Substitutions in a minibinder against a Fagales dirigent protein

A phenylalanine projects from a loop of the target, a dirigent protein from Fagales, and several side chains of a 73-residue helical minibinder gather around it. All structures and binding changes described here are computational predictions, not experimental observations.

Target sequence: MATNLVPKRLKNLFLVLVLANITYLAKATEPKKATLSLYFHDAPDRCDSNVKVIPVTRIAGKAWNVPKTGTVIVTEDLITKNSGQNSAEVGRAKGMYVTAGSNGLDSQVSISIEFTDEEYKGSTIEIQGISNQFMPDAEVSVVGGTGKFRFARGYATFATHHLDIPNRYAIIRCDITVQLHCC

Starting binder sequence: GLDEEEEKVLEKYAKIVEEYRKLVKELKKKGKGLSKEEKIKLKKKIKELVKKYNLGHLIHFVDIVEEYIEKRR

Modelled complex:
């Protein structure tokens, strides 16, 4: 029987080199991180927003928009780069919010961001999660995307930037952090 | 009629809307009656209220909340 044992010191050097290469490769393959700050313009009665509130159960003889379990808001909001009135369009936020808790305050968010700006046009970010309507900085997940956001994962926060109750208008700031898969 | 869940949620909105209205009315009651610093302070209070409760979603329910406020008197 002829086994040739590698000297202990040479084996340790080999292990160090293997570990160094593994660390280098892990660092070189880290997902790229992107952050976006977007302004959603939510105005149900205006051309820059299309919002419908649909109760799943209706009270006979009433057409109420009550914030309770099963209320669905179907939405399409203009997205801009900045909050100002003349800010450049970035895209559209389309989807729904469903009241999904007995307290009437928790909404399941299901929103697709469709980009129309030069940088990301044709791409989407897909947002999903529970948002409590009275909590600051409500956080939901980025569950994926298309185009430049293919395989994206991350999170988003929604915060009210501006509220105009008489004119039924709100500006929502959406801050998005995603990990990207890029070449 | 309203069920218990609906009334509970509407009461929370009503309290916040009434606070918001009070601040906005104070800001607007006399354009000349408030100093520049007083106006800035009120605008900051309004922004803090909106941020604290994340009130953007309210615009979808304003009509029913206002109706609830009028009827609870």
């Amino acid at each position: 029987m002829a086994t040739n044992l590698v000297p202990k010191r040479l084996k340790n050097l080999f292990l160090v080199l293997v570990l160094a290469n593994i660390t280098y490769l892990a660092k070189a393959t880290e997902p790229k991180k992107a952050t976006l700050s977007l302004y959603f313009h939510d105005a149900p009665d205006r051309c820059d927003s299309n919002v419908k509130v649909i109760p799943v159960t209706r009270i006979a003889g009433k057409a109420w928009n009550v914030p309770k379990t099963g209320t669905v808001i179907v939405t399409e909001d203009l997205i801009t780069k900045n909050s100002g009135q003349n800010s450049a369009e970035v895209g559209r936020a389309k989807g729904m919010y469903v009241t999904a808790g007995s307290n009437g305050l928790d909404s399941q968010v299901s929103i697709s961001i469709e980009f129309t700006d030069e940088e990301y046009k044709g791409s989407t970010i897909e947002i999903q999660g529970i948002s409590n309507q009275f909590m600051p900085d409500a956080e939901v997940s980025v569950v994926g995307g298309t185009g430049k956001f293919r395989f994206a994962r991350g999170y988003a926060t929604f915060a009210t930037h501006h509220l105009d109750i008489p004119n039924r208008y709100a500006i929502i700031r959406c801050d998005i952090t995603v990990q990207l898969h890029c070449c | 009629g309203l069920d218990e869940e609906e009334e509970k949620v509407l009461e929370k909105y009503a309290k916040i809307v009434e606070e918001y209205r009070k601040l906005v009315k104070e800001l607007k009651k006399k354009g000349k009656g408030l100093s520049k610093e007083e106006k800035i302070k009120l605008k900051k209070k309004i922004k803090e209220l909106v941020k604290k409760y994340n009130l953007g979603h309210l615009i979808h329910f304003v009509d029913i909340v206002e109706e609830y406020i009028e009827k609870r008197r």

That phenylalanine is target Phe134. Binder helices 1 and 3 also cover target Pro67, and the loop before helix 3 hydrogen-bonds to the target strand containing Thr160. Each mutant is made from and compared with the baseline, the best design so far.

Carrying Val9Ile, Gly56Asp, His57Leu and His60Lys, the binder is predicted to attach far less firmly. No reliable pose emerges. In the baseline, the backbone of Gly56 bonds to target Thr160, and His60 to target Asp42. Disturbing these helix 3 contacts may be costly, but the four effects cannot be separated.

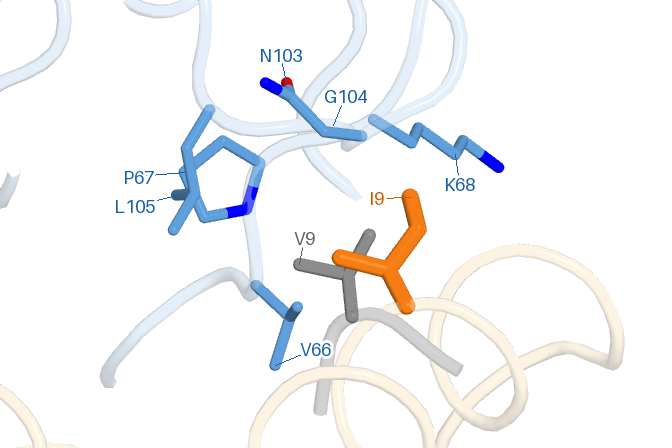
Val9Ile near target Pro67 and Gly104, with the old side chain gray, the new one orange and target residues blue. Each close-up shows one of several predicted models, with close polar atoms joined by dashes; the text counts only contacts that most of the models share.

With Glu6Lys, predicted affinity falls. This helix 1 position keeps its contact with target Val66 but loses its salt bridge to target Lys68. Replacing an attraction with a like charge probably explains the decline.

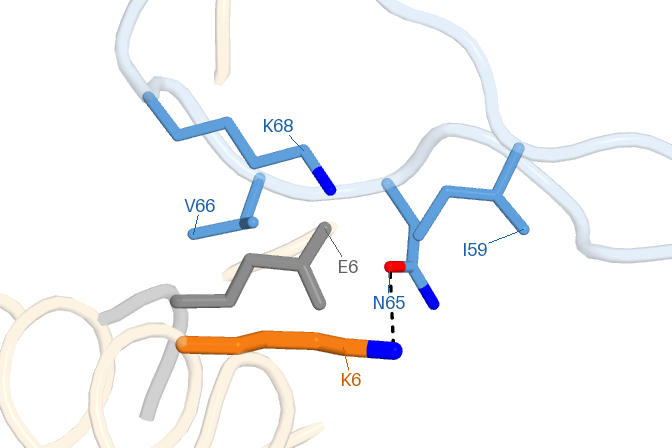
Glu6Lys near target Val66 and Lys68.

As a result of His57Leu, modelled affinity is neither appreciably gained nor lost. Histidine hydrogen-bonds to target Gln133, while leucine bonds to it through the backbone and adds packing against target Tyr97. The imidazole therefore seems dispensable, and the baseline is unchanged.

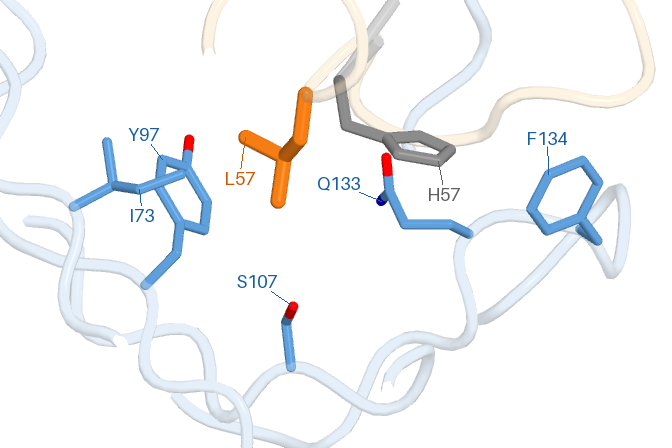
His57Leu near target Tyr97 and Gln133.

The binder with Leu55Ala is predicted to outbind the baseline. At the start of helix 3, alanine still touches target Phe134 but gives up leucine's contact with target Leu163 and a backbone bond to Thr160. Binder Asn54 gains contact with target Pro136. A smaller side chain may let this turn settle more comfortably, although the contacts alone do not explain the gain. This mutant becomes the baseline.

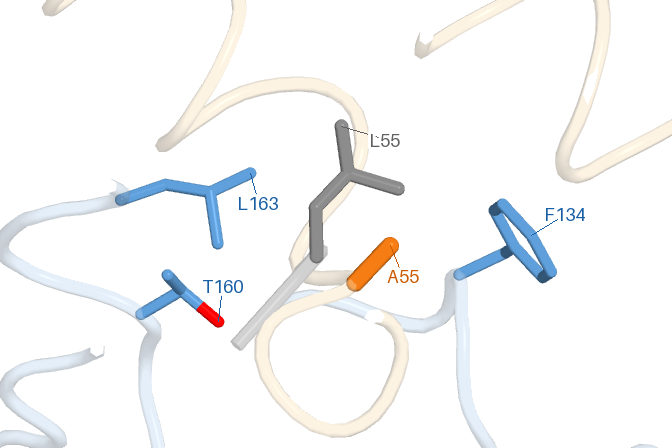
Leu55Ala near target Phe134, Thr160 and Leu163.

Carrying Val9Ile, Lys12Leu, Phe61Tyr and Ile64Val, the binder is expected to attach about as firmly. In helix 1, Ile9 still meets target Pro67, and Leu12 takes over lysine's packing on target Leu105 and Phe134. In helix 3, Tyr61 keeps part of phenylalanine's footprint, and Val64 reaches target Trp64. The nonpolar coverage appears broadly equivalent, and the set is not kept.

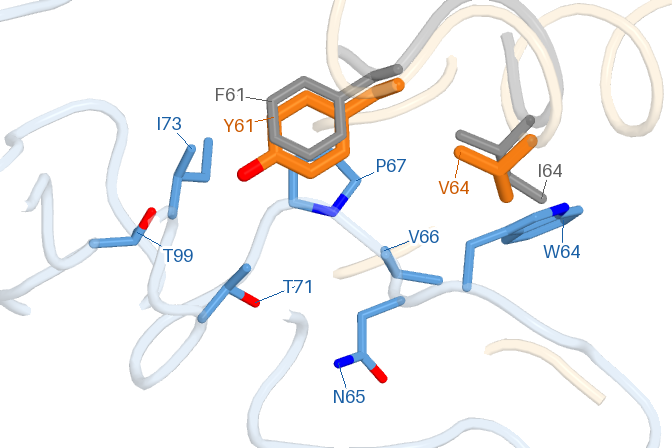
Phe61Tyr and Ile64Val near target Trp64, Val66 and Pro67.

With Gly1Leu, Glu6Ala, Val9Thr and Ala55Lys, computed affinity falls sharply. The binder shifts on the target. Ala6 cannot pair with target Lys68, Thr9 leaves target Pro67 for Phe134, and Lys55 lies along the target loop from Gln133 to Pro136. Both the missing charge and the added bulk could contribute.

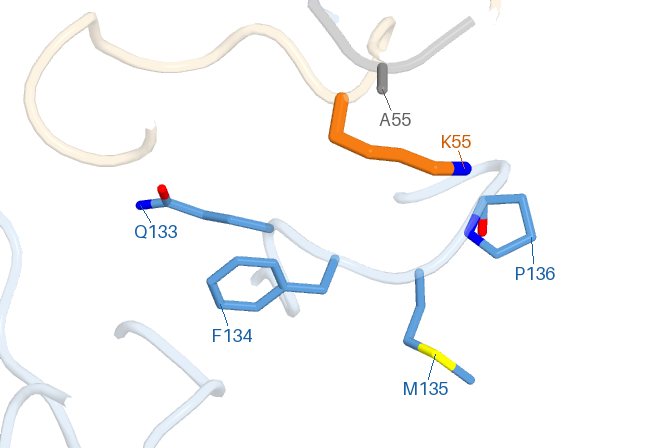
Ala55Lys near target Gln133 to Pro136, with the old binder laid onto the new pose.

As a result of Asp3Asn, Val50Glu, Ile59Leu and His60Ala, much of the predicted affinity is lost. The model finds no convincing placement. Glu50 brings a charge to helix 2 where valine lay against target Leu163, and Ala60 cannot replace histidine's bond to target Asp42. Leu59 also reshapes a side chain nestled between target Pro44 and Tyr169. Any of these may be responsible.

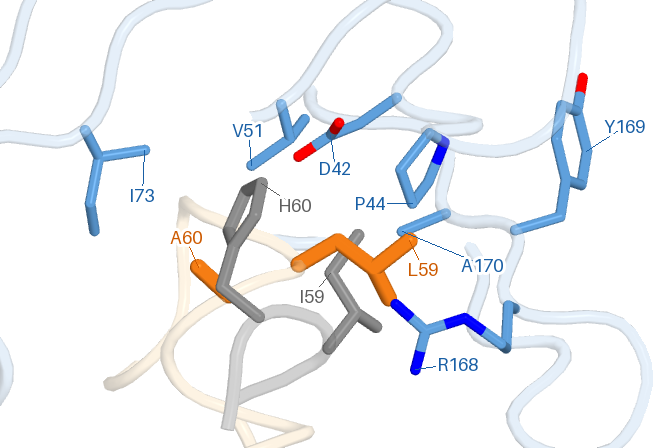
Ile59Leu and His60Ala near target Asp42, Pro44 and Tyr169.

The binder with Phe61Tyr alone roughly matches the baseline in predicted affinity. The ring still covers target Asn65, Val66, Pro67 and Ile73, while losing Thr71. The added hydroxyl finds no hydrogen-bond partner on the target, suggesting that the ring does the work. Phenylalanine is retained.

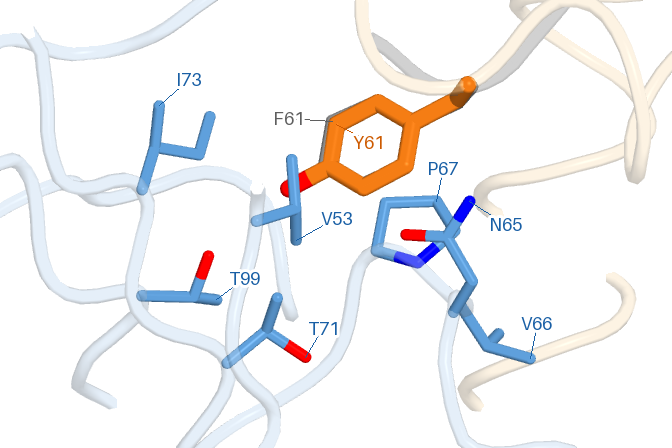
Phe61Tyr near target Val66, Pro67 and Ile73.

Carrying Val9Phe, Tyr13His, Tyr20Pro and Lys51Leu, the binder should attach far less firmly, according to the model. Its position becomes uncertain. Baseline Tyr13 spans target Pro67 and Phe134, and Tyr20 bonds to the backbone of target Leu163. Proline removes that bond and may distort helix 1, while Phe9 may crowd target Pro67.

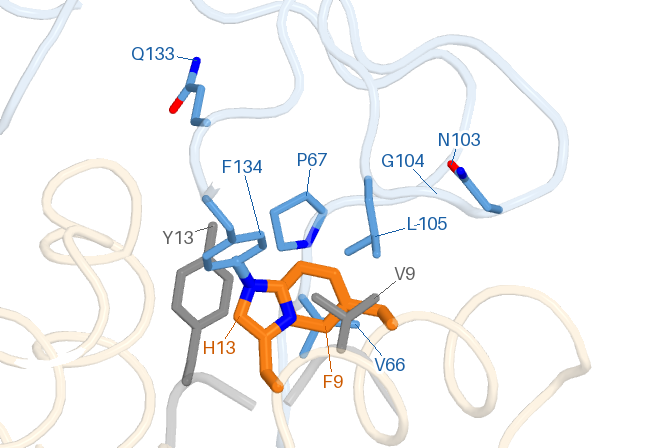
Val9Phe and Tyr13His near target Pro67, Gly104 and Phe134.

With Leu2Met, Tyr53Ala, Asn54Gln and Ile64Leu, predicted affinity falls. Asn54, in the loop before helix 3, hydrogen-bonds to target Met135, Phe158 and Thr160. The longer glutamine loses these bonds and makes a backbone bond with target Gln133 instead. This is a plausible cause, though not an isolated one, since Ala53 and Leu64 also alter the packing.

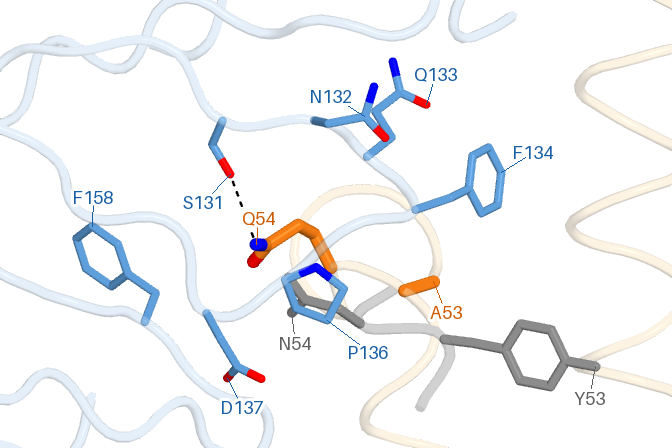
Asn54Gln and Tyr53Ala near target Gln133, Phe134 and Phe158, with the old binder laid onto the new pose.

As a result of Lys8Arg, Arg21Tyr, His57Pro and Val62Ala, predicted affinity is gained. In helix 1, Tyr21 packs against target Ile165 and Pro166, where arginine had no lasting contact, and Arg8 grazes target Ser102. Ala62 keeps target Arg168 but releases Ile165. Pro57 only brushes target Gln133, but may stabilize the first turn of helix 3, where proline is often tolerated. Binder Glu6 also gains a salt bridge to target Lys62. No single substitution can be credited, and all four enter the baseline.

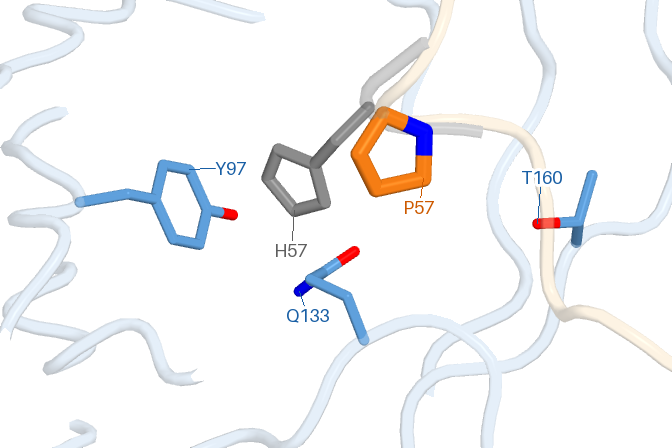
His57Pro near target Tyr97, Gln133 and Thr160.

The binder with Lys12Phe is predicted to match the baseline. Where lysine only skims the surface, phenylalanine packs on target Leu105 and Phe134. Binder Ile16 and Tyr53 lose their contacts with Phe134, however, so packing seems to be redistributed without net benefit. Lys12 stays.

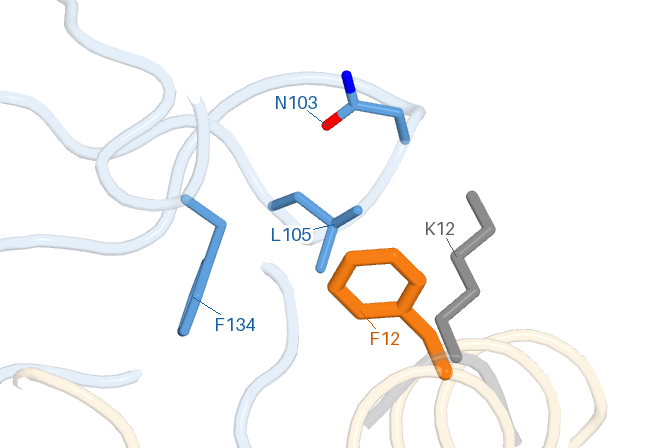
Lys12Phe near target Leu105 and Phe134.

Carrying Gly1Asp, Lys52Trp, Asp63Glu and Ile64Met, the binder is expected to attach less firmly. Asp1 loses glycine's backbone bond to target Lys62, and Glu63, in helix 3, loses aspartate's salt bridge to target Arg168. Trp52 gains packing on target Pro136, and Met64 on target Trp64 and Val66, but apparently too little to offset the polar losses.

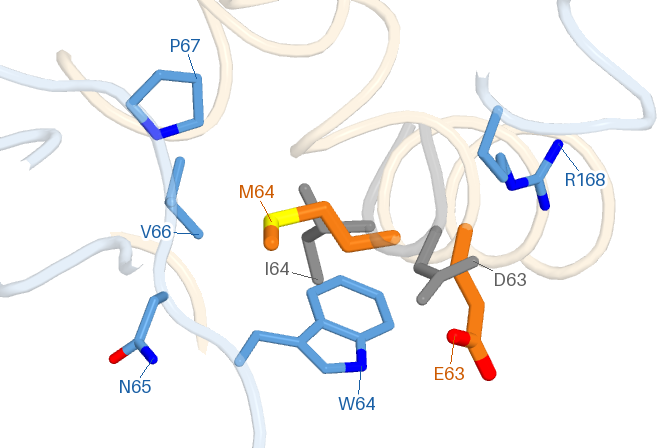
Ile64Met and Asp63Glu near target Trp64, Val66 and Arg168.

With Leu2Tyr, Lys12Thr, Tyr20Met and Asn54Leu, modelled affinity falls steeply. Met20 still touches target Ile165 but lacks tyrosine's hydrogen bonds to the target backbone. Leu54 packs on target Phe158 and Ile172 but loses asparagine's bonds to Phe158 and Thr160. Nonpolar contact seems a poor replacement for these bonds, though their individual worth is unresolved.

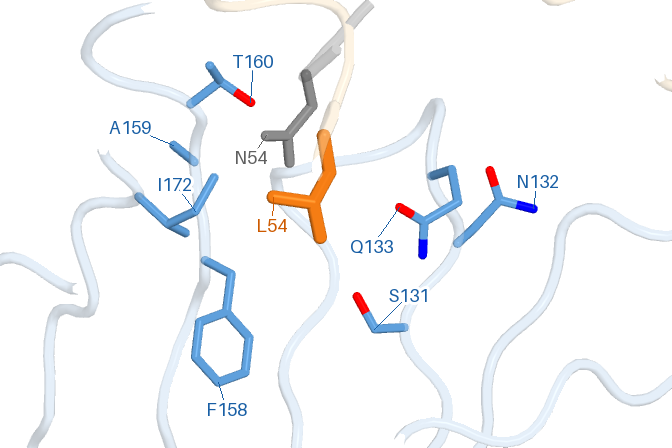
Asn54Leu near target Phe158, Thr160 and Ile172.

As a result of Tyr13Ile, predicted affinity is essentially neither gained nor lost. Isoleucine no longer reaches target Leu105 but still bridges target Pro67 and Phe134, so a branched hydrophobic side chain appears sufficient here. The baseline keeps tyrosine.

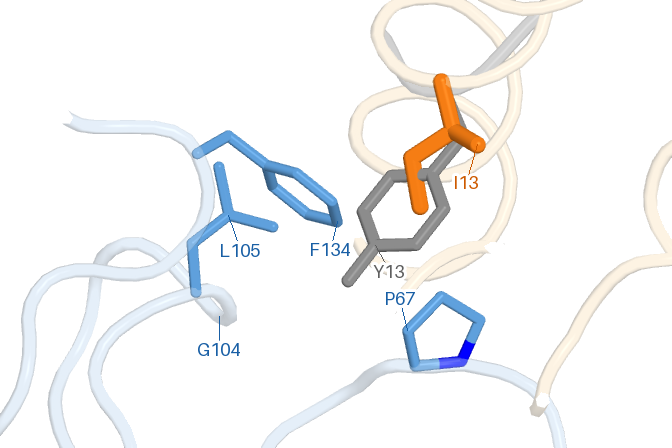
Tyr13Ile near target Pro67, Leu105 and Phe134.

The binder with Glu66Tyr underperforms the baseline in predicted affinity. This helix 3 glutamate forms a salt bridge with target Arg168, whereas tyrosine makes only glancing contact with that residue, Ile165 and Pro166. Losing the charge pair is the likely cost.

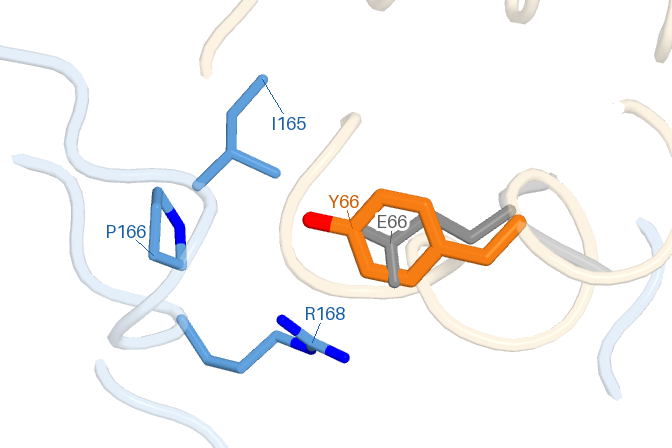
Glu66Tyr near target Ile165, Pro166 and Arg168.

Carrying Lys51Arg, the binder is predicted to attach with about equal firmness. Arginine reaches from helix 2 to form a salt bridge with target Asp137, where lysine had no steady contact. Such a peripheral pair may gain little in competition with water, and it is not adopted.

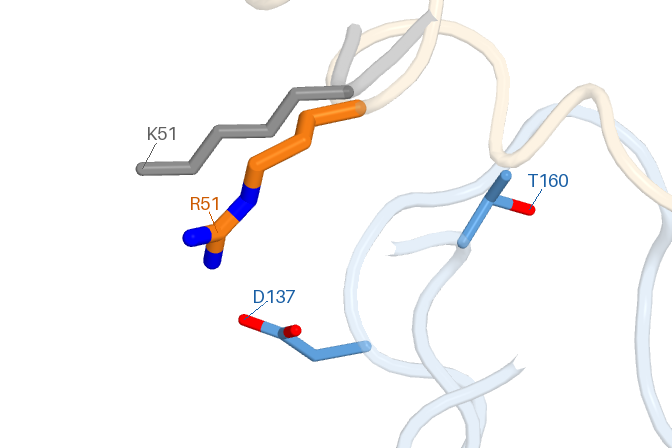
Lys51Arg near target Asp137 and Thr160.

The best design combines Lys8Arg, Arg21Tyr, Leu55Ala, His57Pro and Val62Ala. It has a confidently modelled interface and is predicted to bind far better than the starting binder.

Final binder sequence: GLDEEEERVLEKYAKIVEEYYKLVKELKKKGKGLSKEEKIKLKKKIKELVKKYNAGPLIHFADIVEEYIEKRR

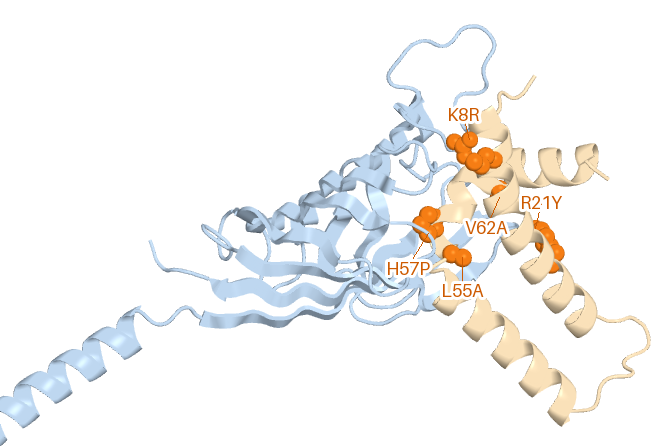
The final complex, with the target pale blue, the binder pale orange and side chains that differ from the start as orange spheres.

Against this target, the predictions favor acidic residues at binder positions 6 and 66, facing target Lys68 and Arg168, and a small side chain at position 55. They accept tyrosine or isoleucine at position 13, between target Pro67 and Phe134, and either phenylalanine or tyrosine at position 61. Evidence from combined substitutions also favors Asn54 and Tyr20 for hydrogen bonds to the target backbone, Ile59 and His60 around target Asp42 and Pro44, Asp63 beside target Arg168, and Tyr21 over target Ile165 and Pro166. Extra packing at position 12 or a salt bridge from position 51 brings no clear predicted benefit. The changes to avoid are those that remove the favored acidic groups, exchange hydrogen bonds for nonpolar bulk, or crowd the turn leading into helix 3.